The starting design is a 70-residue helical minibinder, set against a ParB/Sulfiredoxin domain-containing protein from Actinomycetes.

Target sequence: MAISPVHLPTALVARYRAVDRERVGSALVDTPRHLDALTSDIEEHGILTPLNLGFNEEFGTLDGNHRIAVALRLGLESVPVALFAEALSPRPEHARPMRPDDLAVLRHSLESARPRPLTPSGRSRTAGGGPRRR

Starting binder: PPREILERLYRRMSPAQQRAFARDADKLSPEKLDEIVAAVPAGGLSARELQGLSDAEFDVYSLLDDAERQ

Predicted starting complex, target first:
């Protein structure tokens, strides 16, 4: 099931780029030619595939390091992100420390983006009909 | 052959790149990998198709495409 993306500030998302700089801008793996091609498409059409950001109170983990690099290059104010809560353990090696201000934003954004179960998973929990409210 | 090529590329990566690639290996869609391998000798992926790649897929494509052009 696809998670509905949220738009998050580019600067926020960029703080969670992979720790090793070799993922973006590496001469071996991430050549300027391919970033330039991606830049041309994103400049014309925007980011069409959401990035993925997992987070918890301790760290954030981003997939989409090339798209965020292009967003920074182009000065885009926000990017679409599929956001999800991530287990505290094990901590991925590339995870970035979570900033408290970012955590508040991400928690709020995740709450607003997820399909909200009005009744938690259990359709059977409401099988008895409408209980009275107080 | 895609598996042989991937093994050769992996050995050329730095230790940091190898760790990044290994941690993202479950993001290598078999369908996307087949597309990448087929596209490289046929002139490469379009700029739009690059948007659809995960980090791991993008890294694989970039390395294969650069090797083809050499």
């Amino acid at each position: 099931m696809a998670i509905s993306p949220v738009h998050l500030p580019t600067a926020l998302v960029a703080r969670y780029r992979a720790v090793d700089r070799e993922r973006v801008g590496s001469a071996l793996v991430d050549t300027p030619r391919h970033l330039d091609a991606l830049t041309s498409d994103i400049e014309e059409h925007g980011i069409l595939t959401p990035l993925n950001l997992g987070f918890n109170e301790e760290f954030g983990t981003l997939d989409g390091n090339h798209r965020i690099a292009v967003a920074l290059r182009l000065g885009l104010e926000s990017v679409p992100v599929a956001l999800f809560a991530e287990a505290l353990s094990p901590r991925p090696e590339h995870a970035r420390p979570m900033r408290p201000d970012d955590l508040a934003v991400l928690r709020h954004s995740l709450e607003s983006a997820r399909p909200r179960p009005l009744t938690p998973s259990g359709r059977s929990r409401t099988a008895g009909g409408g209980p009275r409210r107080r | 052959p895609p598996r042989e090529i991937l093994e050769r590329l992996y050995r050329r990566m730095s230790p940091a790149q190898q760790r990044a690639f290994a941690r993202d290996a479950d993001k290598l869609s078999p369908e996307k990998l087949d597309e990448i391998v087929a596209a490289v000798p046929a002139g490469g992926l379009s700029a739009r198709e690059l948007q659809g790649l995960s980090d791991a897929e993008f890294d694989v494509y970039s390395l294969l495409d650069d090797a083809e052009r050499q």

The binder sits mainly on its fourth and fifth helices. From helix 4, R48 and Q51 reach the target's D41 and its neighbors. Helix 5 begins with D55 against the target's D63 to H66, then runs past the target's H34 and R33. Every structure and outcome here is a prediction, and no binding measurements are involved.

## Mutant 1: S14->A + D55->Q

Compared with the starting design, S14->A + D55->Q is computed to be strongly negative for binding. Binder position 14, in a loop, has no steady target contact either way. D55 hydrogen-bonds to the backbone of the target's G64 and N65 and to the side chains of N65 and H66. The longer glutamine keeps part of this network but loses the bonds to G64 and the N65 side chain. That is the likelier cause, though the substitutions are not tested apart.

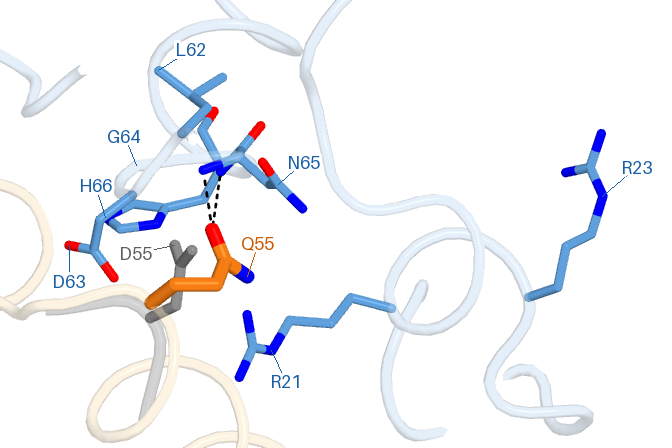
D55->Q beside the target's D63, G64, N65 and H66, with the old side chain gray, the new one orange and target residues blue. In every panel, a dashed line is a polar contact in that particular model; the description keeps to bonds found in a majority of the models.

## Mutant 2: Q51->F

When Q51->F is modeled, the complex is greatly destabilized. The binder's Q51 lies against the target's L38 and I42 while its amide hydrogen-bonds to D41 and the backbone of G46 and L48. A phenyl ring is bulkier and cannot make those bonds, which may explain why the mutant has no reliable docked position.

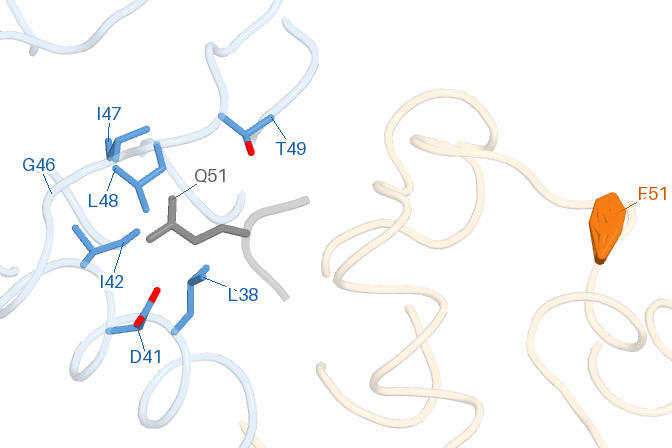
Q51->F laid onto the parent's pose, among the target's L38, D41, I42, G46 and L48.

## Mutant 3: Q51->N

With Q51->N, the binder is predicted to hold the target much less firmly. Asparagine offers the same amide on a chain one carbon shorter. It still bonds to the target's D41 and G46, but loses the contact with I42 and the bond to the L48 backbone. Reach appears to matter here as well as chemistry.

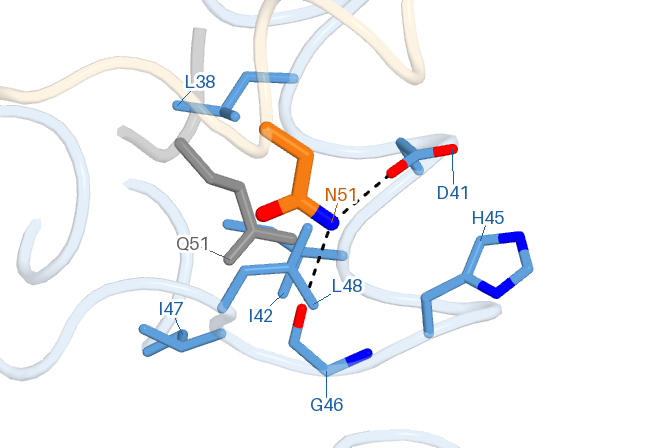
Q51->N with the target's L38, D41, I42, G46 and L48.

## Mutant 4: A47->G + F58->W

The mutant A47->G + F58->W is predicted to enhance affinity. In helix 4, glycine only grazes the target's A37 and D41, where alanine rested against them. In helix 5, tryptophan keeps phenylalanine's contacts with the target's H34 and H66, extends to L38 and hydrogen-bonds to H66, while the binder's D55 gives up its own bond to H66. The larger ring with its NH donor is a plausible source of the gain, but neither substitution is isolated. Both enter the parent sequence, the best design so far, on which the next mutant is built.

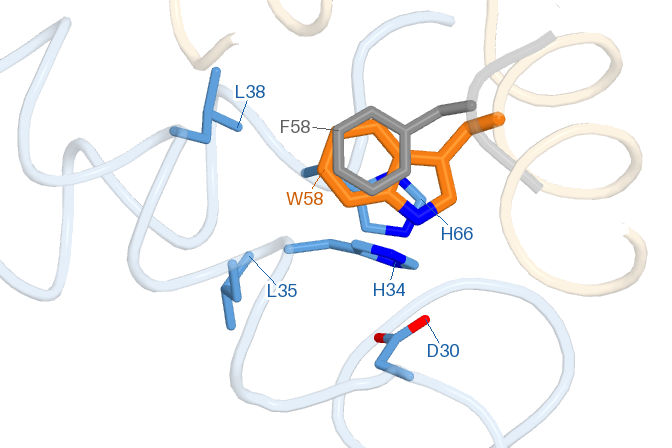
F58->W near the target's H34, L35, L38 and H66.

## Mutant 5: R19->Q + D55->S

Against the new parent, R19->Q + D55->S is computed to be very unfavorable for binding. The binder's R19, in helix 2, merely brushes the target's E93, and glutamine makes no steady contact. Serine at 55 still hydrogen-bonds to the target's D63 and N65, but loses the G64 bond and aspartate's snug fit against the loop. Removing a negative charge near D63 might seem helpful, yet it evidently does not rescue this pair.

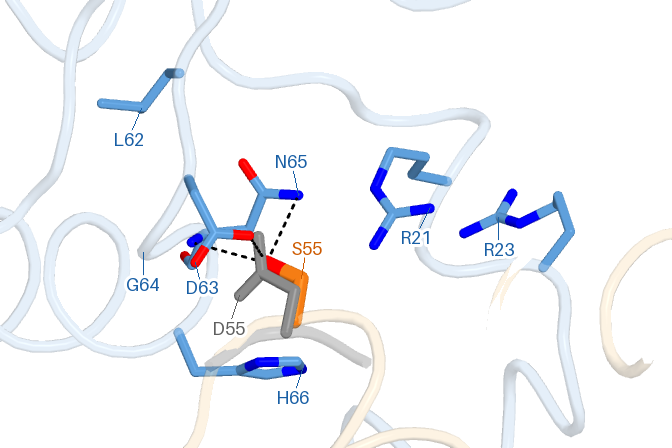
D55->S beside the target's D63, G64 and N65.

## Mutant 6: R19->L

Modeling R19->L leaves the complex about as stable as before. Leucine drops the binder's faint contact with the target's E93 and forms nothing new. The arginine seems dispensable, which points to D55->S as the probable trouble in the previous mutant. The parent keeps R19.

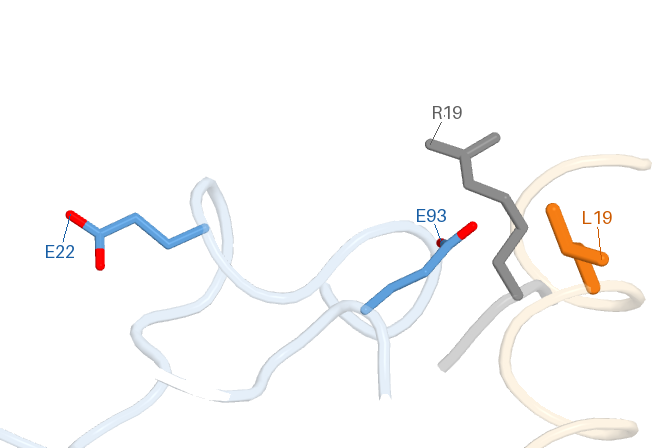
R19->L near the target's E22 and E93.

## Mutant 7: D55->R

With D55->R, the modeled grip on the target is far weaker. Arginine could in principle pair with the target's D63, but it lies against the target's R23 instead, positive beside positive. All the hydrogen bonds of position 55 disappear, as does the backbone bond from the binder's L53 to the target's R67. This spot seems to suit a short hydrogen-bond acceptor.

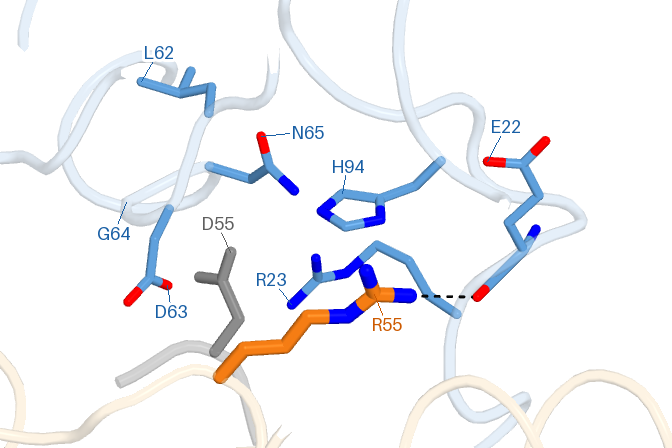
D55->R with the target's R23, D63, G64 and N65.

## Mutant 8: R19->M + Y61->F

R19->M + Y61->F is predicted to preserve affinity. Methionine at binder position 19 finds no lasting partner. In helix 5, phenylalanine rests on the target's H34 just as tyrosine does, suggesting that the ring does the work and the hydroxyl adds little. The parent sequence is unchanged.

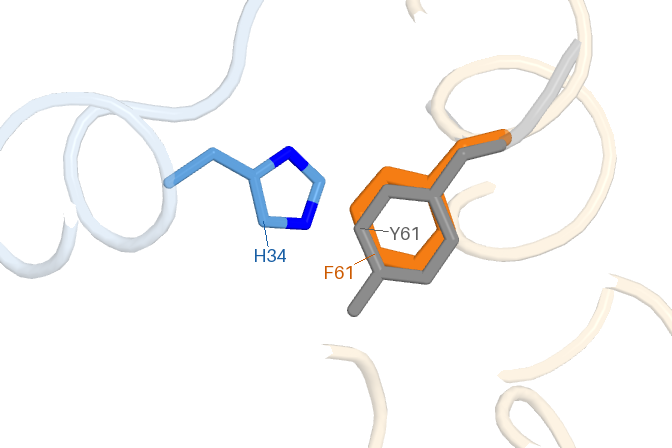
Y61->F next to the target's H34.

## Mutant 9: L50->D

Relative to the parent, L50->D is computed to be negative for binding. The binder's L50, in helix 4, has only glancing contact with the target's H34, A37 and L38. Aspartate settles against L38, so lost contacts hardly explain the result. One possibility is the cost of placing a charge, which prefers water, beside a hydrophobic side chain.

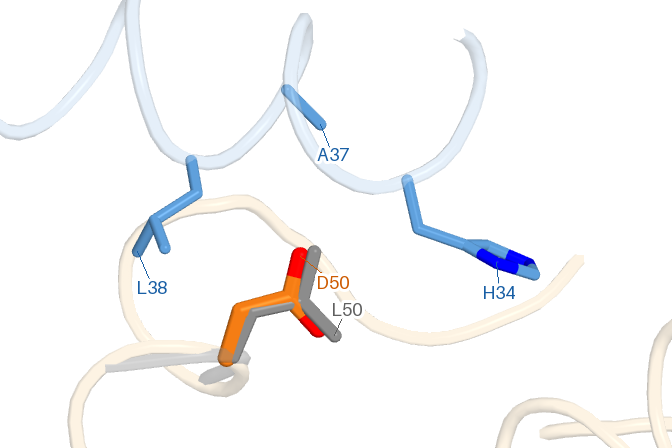
L50->D near the target's H34, A37 and L38.

## Mutant 10: Q51->R

When Q51->R is modeled, the complex becomes much less stable. Arginine forms a salt bridge with the target's D41, but gives up glutamine's bonds to the backbone of G46, L48 and T49 and its fit against L38 and I42. Meanwhile, the binder's R48 loses its own bridge to D41 and its bond to H45. The new ion pair thus seems only to replace an existing one, at the price of a whole network.

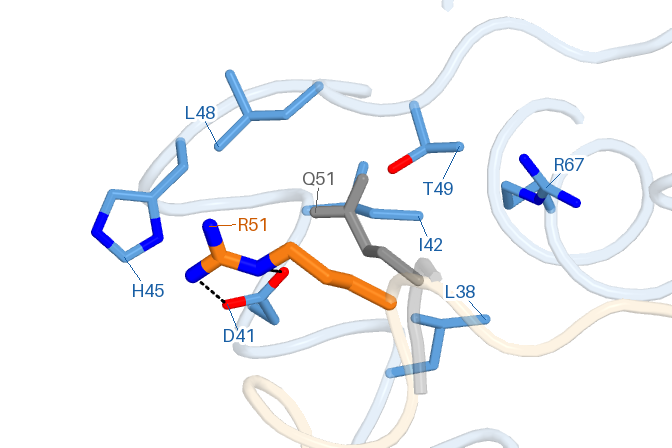
Q51->R among the target's L38, D41, I42, H45, L48 and T49.

## Mutant 11: Y61->D

Carrying Y61->D, the binder is expected to hold the target far more loosely. The pose shifts, and position 61 leaves the target's H34 for A27 and L28. The binder's W58 loses its bond to the target's H66, and its D65 loses the links to R33 and H34. New contacts from binder residues 15 to 17 do not compensate. Since phenylalanine is tolerated, a ring here probably helps keep helix 5 in place.

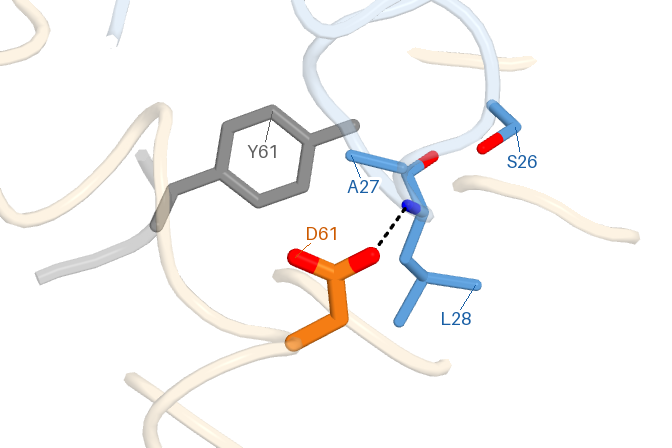
Y61->D near the target's S26, A27 and L28, with the old binder laid onto the new pose.

## Mutant 12: R48->L + D59->M

The mutant R48->L + D59->M comes out with much the same predicted affinity. Leucine at binder position 48 loses the salt bridge to the target's D41 and the bond to H45. Methionine at 59 trades a bridge to the target's R23 for contact with V29. These ion pairs may be worth little, or the new hydrophobic contact may offset their loss. Neither substitution is carried forward.

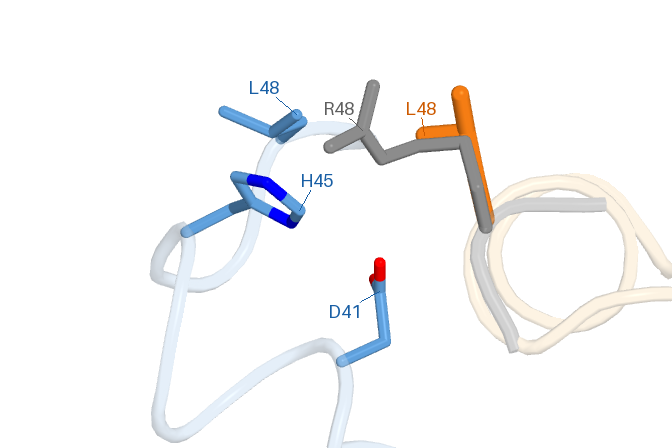
R48->L with the target's D41, H45 and L48.

## Mutant 13: L50->N + S54->V

Set against the parent, L50->N + S54->V is computed to be sharply negative for binding. The model cannot place this mutant on the target with confidence. The binder's L50 and S54 make only light contact, the latter with the target's D63, so contacts leave the drop unexplained. S54 sits in the loop just before helix 5, and either substitution might disturb the binder's own shape.

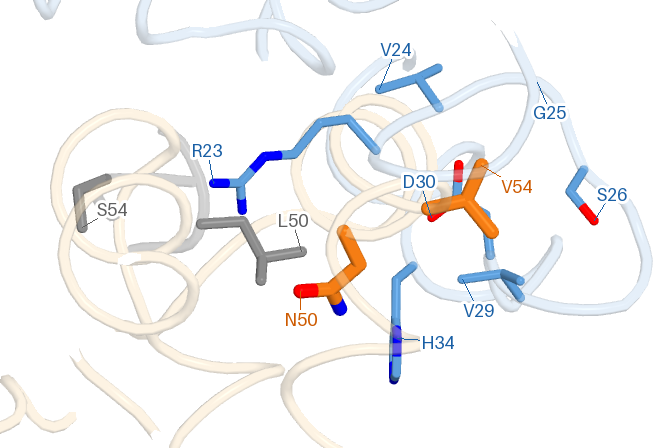
L50->N + S54->V laid onto the parent's pose, with the target's R23 to S26, V29, D30 and H34.

## Mutant 14: W58->V

Once W58->V is modeled, the complex is destabilized. Valine still touches the target's H66 but cannot hydrogen-bond to it, and it no longer reaches H34 or L38. This supports a large ring at binder position 58, although it does not settle how much tryptophan adds over phenylalanine.

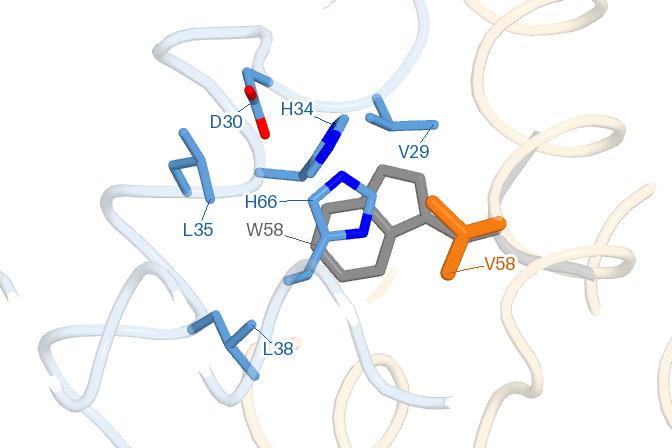
W58->V near the target's H34, L35, L38 and H66.

## Mutant 15: R19->S

With R19->S, the binder is predicted to hold the target just as firmly. Serine, like arginine, only skims the target's E93. Small polar and larger hydrophobic residues both pass at this position, as expected at the edge of an interface. The parent stays as it is.

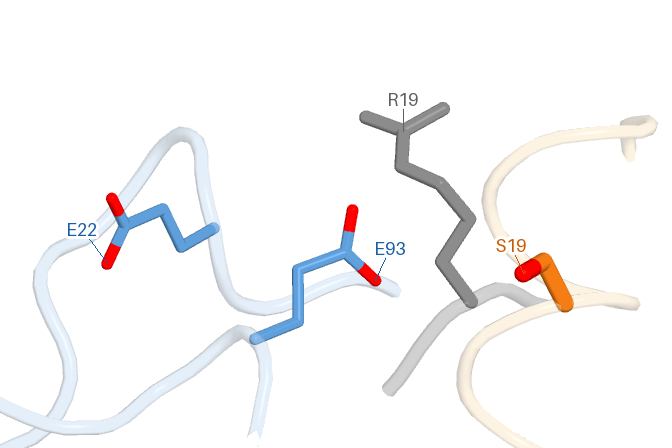
R19->S near the target's E22 and E93.

## Mutant 16: D66->N

D66->N is predicted to raise affinity. In the current parent, D66 of helix 5 has no steady partner, although it paired with the target's R33 in the starting design. Asparagine nestles against the target's T31 and hydrogen-bonds to both T31 and R33, perhaps because an amide can donate as well as accept. Elsewhere, the binder's R23 gains a salt bridge with the target's D20, and W58 reaches the target's L35. N66 joins the parent sequence.

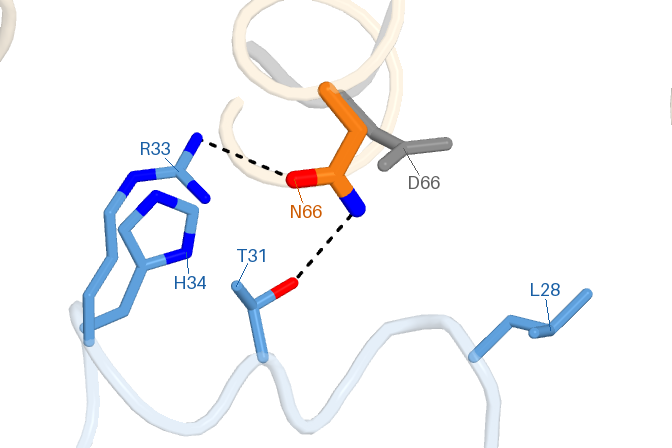
D66->N beside the target's T31 and R33.

## Mutant 17: S62->V

Compared with that updated parent, S62->V is computed to be positive for binding. Serine, in helix 5, hydrogen-bonds to the target's T31 and the backbone of V29. Valine gives up those bonds and fits against V29 and H34, while the binder's L50 loses touch with H34. Covering this patch with a nonpolar group is apparently worth more than bonds that water could also supply. V62 is carried forward.

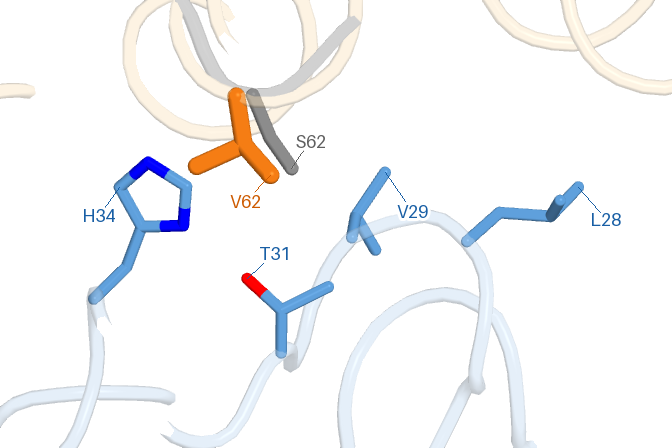
S62->V with the target's V29, T31 and H34.

## Mutant 18: Q51->S + D59->E

When Q51->S + D59->E is modeled, the complex is severely destabilized, and no dependable binding arrangement emerges. Serine is probably too short to span the target's L38, D41, I42 and the G46 to L48 backbone as glutamine does. Glutamate keeps the charge with which the binder's D59 pairs with the target's R23, but adds length. Earlier results make position 51 the main suspect, though this mutant cannot separate the two.

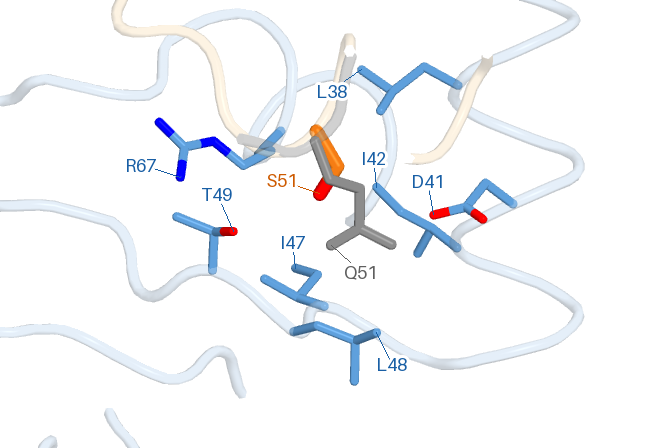
Q51->S among the target's L38, D41, I42, L48 and R67.

## What the target wants

The best design is mutant 17, which carries A47->G + F58->W + S62->V + D66->N. It is predicted to bind far better than the start, with a confidently modeled interface.

Final binder: PPREILERLYRRMSPAQQRAFARDADKLSPEKLDEIVAAVPAGGLSGRELQGLSDAEWDVYVLLDNAERQ

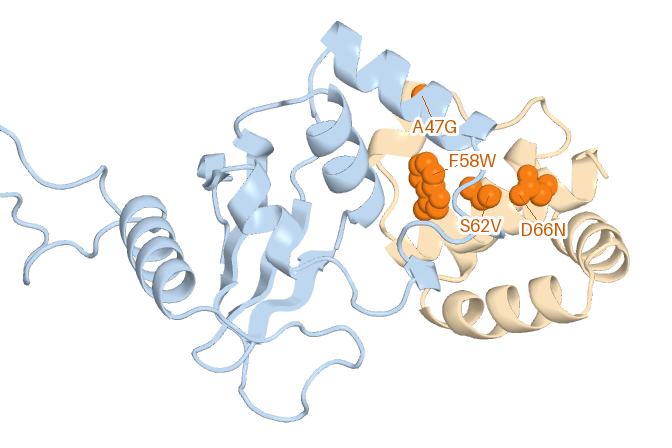
The final complex, with the target pale blue, the binder pale orange and the side chains that differ from the start as orange spheres.

The predictions favor two closely fitted polar anchors on the binder. Glutamine at 51 has the length and the amide to join the target's D41 to the backbone of G46 and L48. Aspartate at 55 engages the target's D63 to N65 loop, despite the like charge nearby. Every mutant that changes either anchor fares much worse, including the conservative Q51->N.

Along helix 5, the predictions favor covering the target's V29, H34, L35 and L38. That means a large aromatic at binder position 58, here a tryptophan that also bonds to the target's H66, along with tyrosine or phenylalanine at 61 and valine at 62. Asparagine is preferred to aspartate at 66, though its contacts do not stand out in the final model. Binder position 19 is permissive, and the salt bridges from 48 and 59 can be given up together for leucine and methionine at little predicted cost.

The changes to avoid, on these predictions, are aspartate at binder position 50 or 61, a small side chain at 58, the pair L50->N + S54->V, and trading the hydrogen bonds of 51 or 55 for the charge of an arginine.